# A nanobody against a DUF1330 protein

The target is a DUF1330 domain-containing protein from Mycobacteriaceae.

Target sequence: MTTLEPATLERFVAADPDGPVVMLNLLRFVPGGADKYMQYIQQFNSTGVGERYGVTIVYAGVGDPPVVTTGGPDWDMVVVVSYPSRKHFVQMINDPDYRRFENLRTEALAATILQPTRPMQ

Starting nanobody, numbered sequentially: QVQLQESGGGLVQPGGSLRLSCAASGFPFSKYIMYWVRQAPEKGLEWVSTISSDAVTKYYKDSVKGRFTVSRDNAKNTLYLQMNSLKPEDAAQYYCAAVKTTDGELESYRGQGTQVTVSS

Folding the sequences together gives this model.
């Protein structure tokens, strides 16, 4: 469903490989997907992969209906995640411990945006 | 044994030009993204420019766009940085770096650096 292509990963890391990155996750679940996503979070926490790569959850929230939209899906959940560098993100998604439960995220989602941002400053 | 050896630094006047080279060995150079970072005294590492493994795509920090050109020769395992219209703020130790994002594991390397000095 939402697999990162090698060329996309190359472009992602190429612009400031060592610089911090904040990832915006916009999530719309399939039926039953909220439970799968919670299982993904539980695995993320219990394996310690977040600590290993310096991952910080900046914000997580359950979506309400949007107040203004010009199209696009309603988002069921928003998660903002900070990484010490773009390289740390790539290292995390390639970690064998992460890969064992990555499918819980992929299978949970009907639509998603994973948007990298750089802190203003 | 992985080695990245930078060269081509030196003293130049404002508005001058330098060409940096980075000779690479000990890894499959053509499979790595190559990039330049720099460090001025008492400052952190600053990203300058990146070139894709096949040399098709090039990325630049805004402050060097139009003045710097990154290139690579995969047959010679060499990375280059052509620096034109040099300014005092470009003075720094310049490091060659490599990163590979494929084949399951992140691998990255950085050289020892070459000094660029810009003075009137």

Every structure and binding outcome here is computed, not measured.

## CDR3 and the target's helices

Q: In the binder's CDR3 loop, T101 rests against target V13 and V90. Does T101->I sacrifice predicted binding strength?

A: No, predicted strength improves, and this mutant becomes the incumbent, the design to build on and beat. I101 meets the same valines. Trading a hydroxyl for more hydrocarbon probably suits their nonpolar surface.

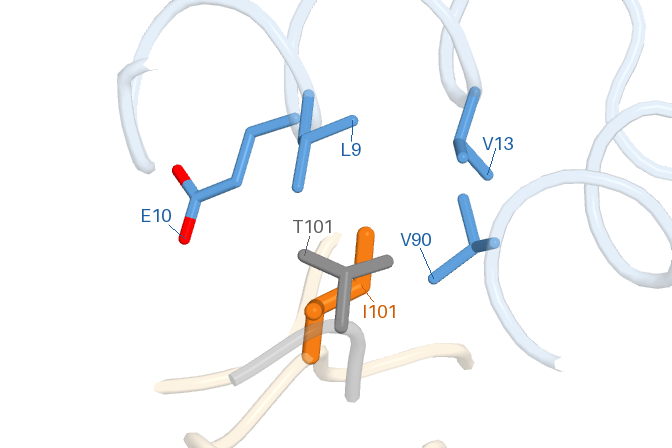
T101->I beside target L9, E10, V13 and V90, with the old side chain gray, the new one orange and target residues blue. Throughout, dashed lines are the polar contacts of just the one model drawn; the text counts only contacts that most of the models share.

Q: Further along CDR3, G104 grazes target N94, while E105 has no lasting contact. Could you tell me whether G104->D with E105->G is likely to hurt the interaction?

A: No, the pair is predicted to help, and both mutations are kept. D104 still only grazes N94, and G105 brushes target V90 and N94. Such faint contacts do not explain the gain, and neither mutation can be credited alone.

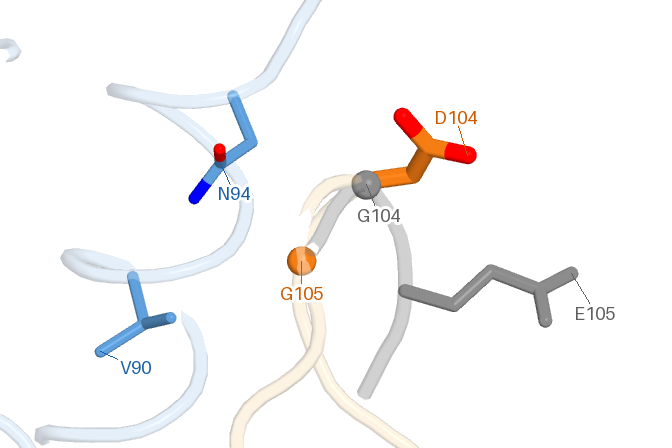
G104->D and E105->G near target V90 and N94.

Q: Binder D104 skims target N94, and S108, also in CDR3, skims target K87. Does D104->E with S108->T reduce predicted binding?

A: Yes, it reduces predicted binding sharply, so the incumbent stays. The mutant cannot be placed reliably on the target. Each side chain grows by just one carbon, and the light contacts they began with offer no explanation.

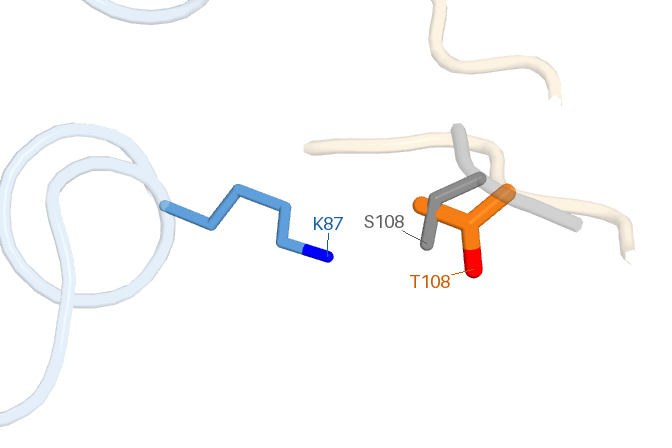
S108->T beside target K87.

## CDR1, CDR2 and the contacts around target K87

Q: S52 in CDR2 has no consistent partner, and binder S108 only just reaches target K87. Does S52->M with S108->D impair modelled binding?

A: No, it improves modelled binding, and this mutant takes over as incumbent. M52 lies against target E10 and A14, while D108 settles against K87 in a salt bridge. Added nonpolar contact and paired charges are both plausible causes, though their shares cannot be separated.

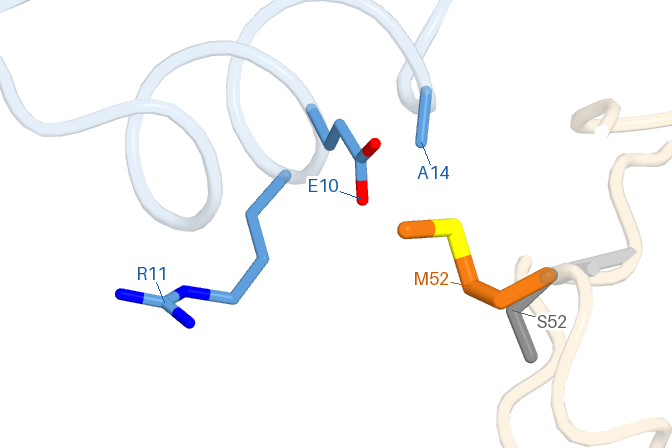
S52->M beside target E10, R11 and A14.

Q: Y35 in CDR1 sits against target P17 and D18 and hydrogen-bonds to D18 and K87. How does predicted affinity change with Y35->E?

A: Predicted affinity falls steeply, and Y35 is retained. E35 keeps the P17 contact and forms a salt bridge with K87, but loses D18. Binder framework residue W47 trades target A15 and D16 for D18, and binder T50 loses its hydrogen bond to target A14. Even a further salt bridge, from binder K100 to target E10, does not compensate. A shorter, acidic side chain probably cannot link D18 and K87 as tyrosine does.

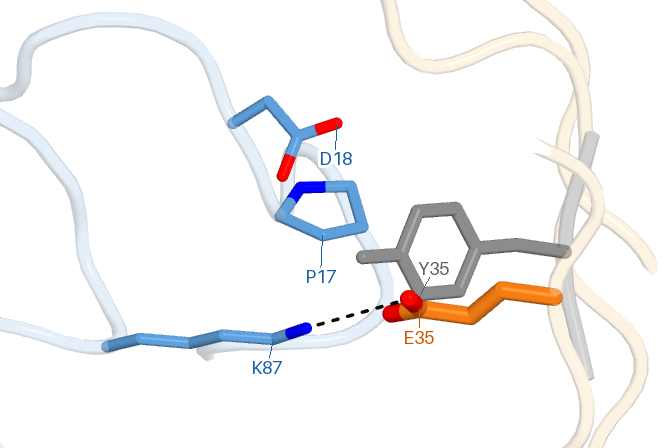
Y35->E among target P17, D18 and K87.

Q: I33 in CDR1 leans on target E10, and binder M52 covers E10 and A14. Does I33->R with M52->Y sacrifice predicted binding strength?

A: Yes, a great deal of predicted strength is lost, and neither mutation is kept. No dependable bound arrangement emerges. Arginine might seem a natural partner for E10, but two bulkier residues may crowd this patch, and either could be responsible.

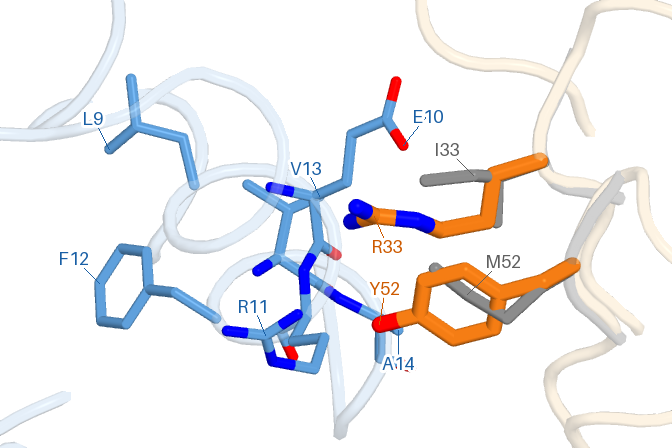
I33->R and M52->Y, laid onto the incumbent's pose, beside target L9 through A14.

Q: Binder Y35 hydrogen-bonds to target D18 and K87, while T50 in CDR2 touches target A14 and hydrogen-bonds to its backbone. Would you expect Y35->F with T50->N to hurt the interaction?

A: Yes, it is predicted to hurt badly, and the incumbent stands. F35 retains only P17, while N50 keeps the backbone bond without the packing. Binder W47 again moves from target A15 and D16 to D18. The missing tyrosine hydroxyl is a likely contributor, although this pair does not isolate it.

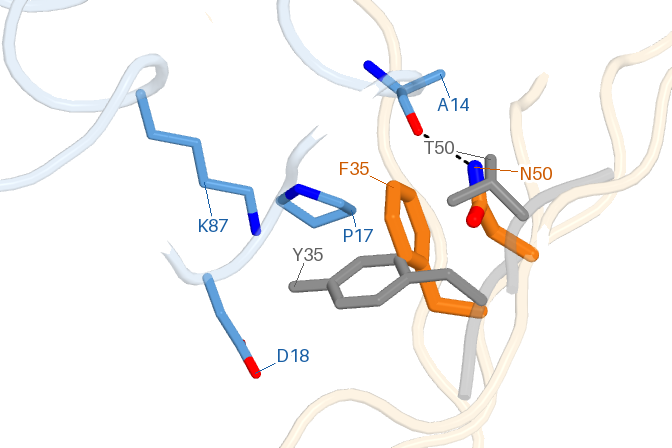
Y35->F and T50->N with target A14, P17, D18 and K87.

Q: In CDR3, D104 brushes target N94 and D108 pairs with target K87. Does D104->A with D108->F reduce computed binding?

A: Yes, computed binding drops greatly, so both aspartates stay. Neither new residue holds a contact, the binder shifts on the target, and its Y35 loses the hydrogen bonds to D18 and K87. Phenylalanine cannot replace the salt bridge, which may have helped orient the binder, though A104 could also play a part.

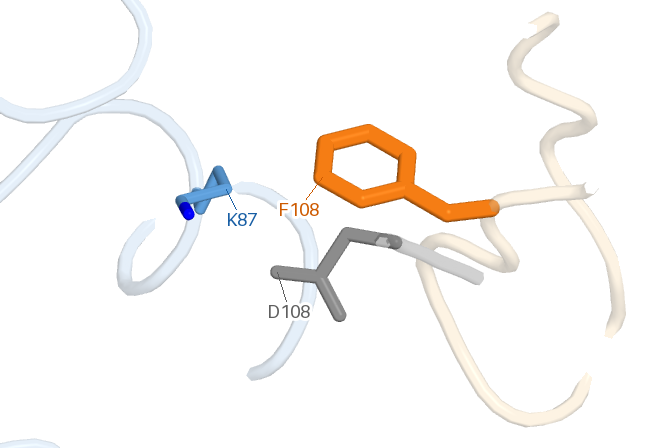
D108->F beside target K87.

Q: In CDR2, T50 and Y59 both press against target A14, with T50 also bonding to its backbone. Does T50->I with Y59->F impair predicted binding?

A: Yes, predicted binding is severely impaired, and the mutant is set aside. Its position on the target becomes uncertain. Both mutations remove a hydroxyl. Only that of T50 had a hydrogen bond to the target, making it the likelier, but unproven, cause.

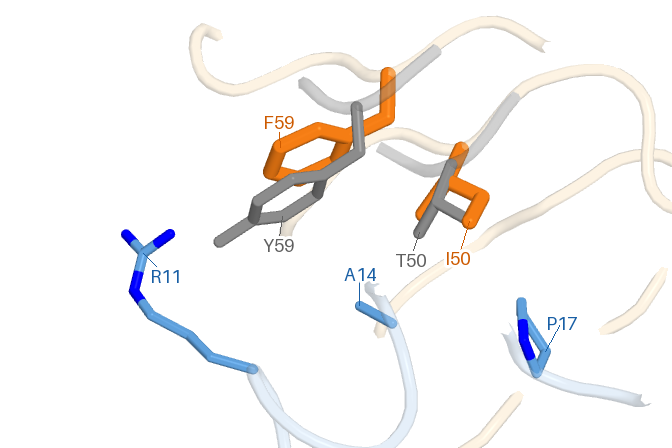
T50->I and Y59->F near target R11, A14 and P17.

Q: Binder M52 contacts target E10 and A14, and D103 in CDR3 makes a backbone hydrogen bond to target R99. What happens to predicted affinity with M52->L and D103->E?

A: Predicted affinity holds about steady, and the incumbent remains. L52 only skims target E10, R11 and A14, and binder V99 loses target V13. E103 preserves the bond to R99, plausibly because a backbone bond depends little on side-chain length.

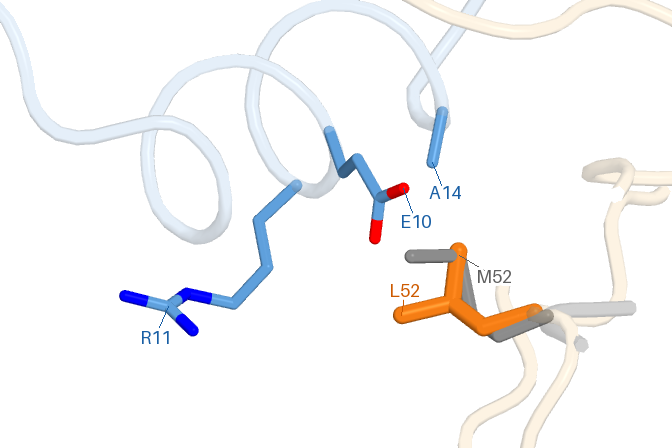
M52->L beside target E10, R11 and A14.

## CDR3 along target K87 to N94

Q: Binder L106 lies across target K87, V90 and Q91. Does L106->D sacrifice modelled binding strength?

A: Yes, modelled strength is sacrificed, so leucine stays. D106 hardly reaches those residues, and binder V99 loses target V13. Despite the nearby lysine, this position seems to need nonpolar bulk more than negative charge.

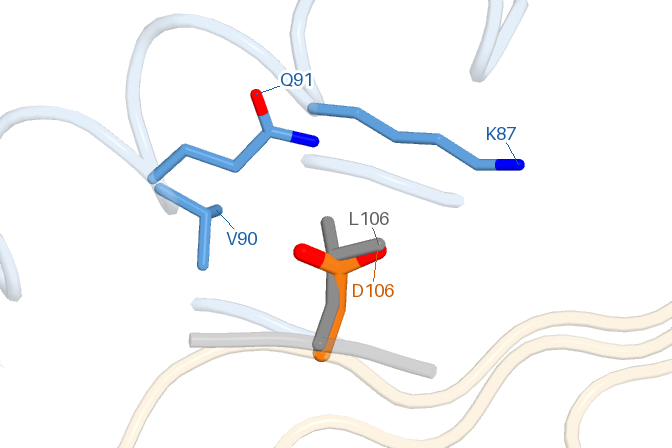
L106->D facing target K87, V90 and Q91.

Q: Binder D104 makes only glancing contact with target N94. Could you say whether D104->H is likely to hurt the interaction?

A: No, the predicted interaction stays about the same, and the incumbent is unchanged. H104 touches N94 just as lightly, which suggests that a negative charge is not essential here.

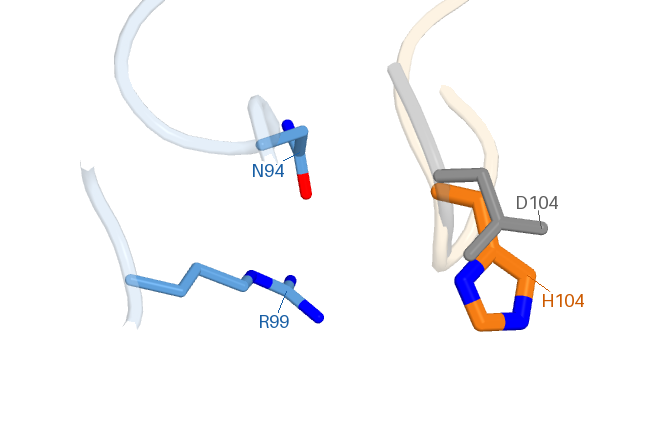
D104->H near target N94 and R99.

Q: Binder D108 nestles against target K87 in a salt bridge. Does D108->E reduce predicted binding?

A: Yes, it reduces predicted binding, and D108 is kept. E108 still makes the bridge, and binder I101 gains a backbone hydrogen bond to target E10. However, binder V99 loses its packing against target V13 and K87, as does binder Y35 against target D18. The extra methylene may preserve the charge pair at the expense of the surrounding fit.

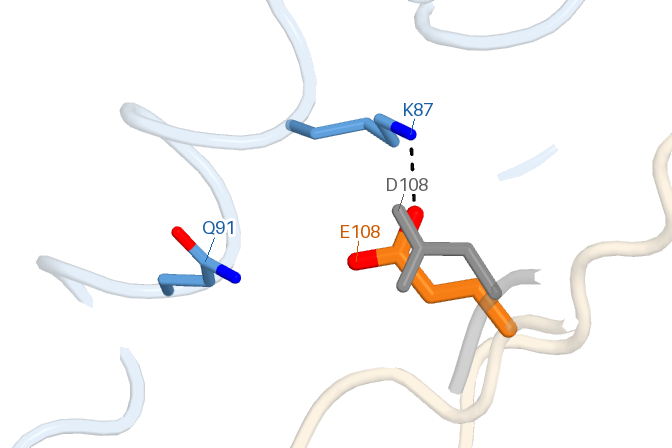
D108->E beside target K87 and Q91.

## The contacts at target A14, R99 and E10

Q: Binder T50 hydrogen-bonds to the backbone of target A14, and binder D103 has a backbone bond to target R99. Does T50->Y with D103->W impair computed binding?

A: Yes, computed binding is heavily impaired, and both mutations are dropped. The prediction yields no trustworthy placement. Large aromatic rings may not fit where these small polar residues sat, but the blame cannot be divided.

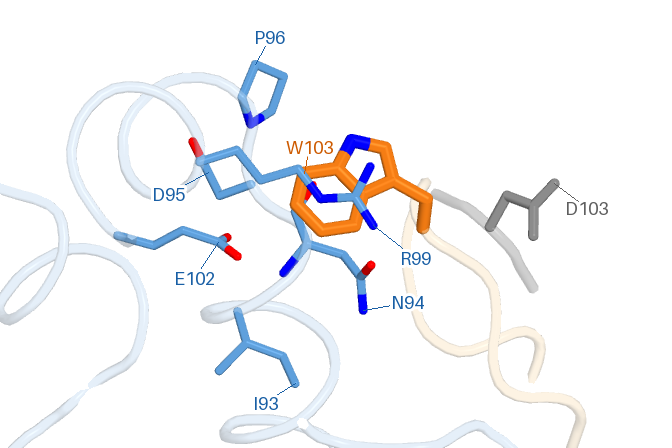
D103->W, laid onto the incumbent's pose, near target I93 through P96, R99 and E102.

Q: I33 in CDR1 rests on target E10. How would you describe the change in predicted affinity from I33->D?

A: Predicted affinity falls a long way, and isoleucine stays. There is no convincing bound structure to inspect. Aspartate removes nonpolar surface and would put a negative charge beside E10, so lost packing and repulsion are both reasonable suspects.

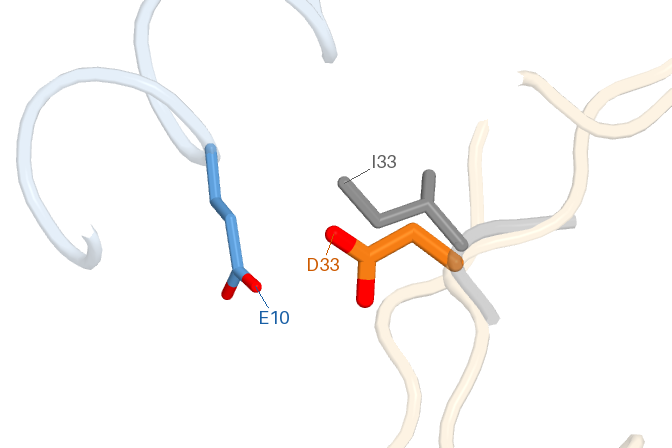
I33->D, laid onto the incumbent's pose, beside target E10.

## The whole interface

The best design carries S52->M, T101->I, G104->D, E105->G and S108->D. It is predicted to bind far better than the start, with moderate confidence in its modelled interface.

Final sequence: QVQLQESGGGLVQPGGSLRLSCAASGFPFSKYIMYWVRQAPEKGLEWVSTIMSDAVTKYYKDSVKGRFTVSRDNAKNTLYLQMNSLKPEDAAQYYCAAVKITDDGLEDYRGQGTQVTVSS

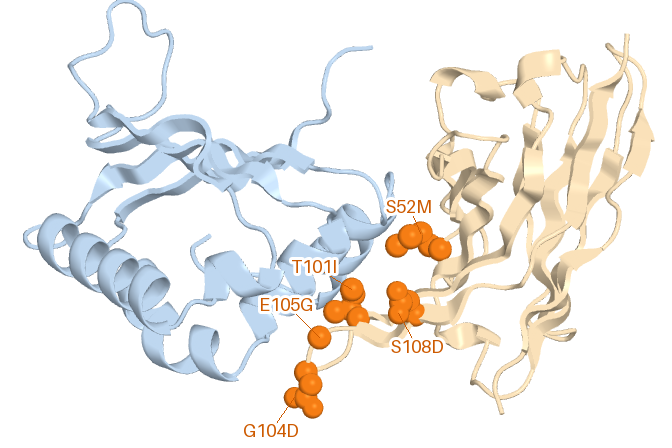
The final complex, with the target pale blue, the binder pale orange and side chains that differ from the start as orange spheres.

The predictions favor nonpolar binder side chains against the target's helices: I101 on L9, E10, V13 and V90, L106 on K87, V90 and Q91, and I33 on E10. Binder M52 covers target E10 and A14, and leucine appears tolerable there, at least alongside D103->E. Binder W47, Y59 and V99 supply further packing, though none is tested alone.

They also favor closely fitted polar groups: binder Y35 linking target D18 and K87, a small hydrogen-bonding T50 at the backbone of target A14, and aspartate rather than glutamate at binder position 108 to meet K87.

They argue against acids at binder positions 33, 35 and 106 and, from paired mutations only, against removing the hydroxyls at 35 and 50 or adding bulk at 33 and 50. On this target, a salt bridge appears to help only when the packing and hydrogen bonds around it survive.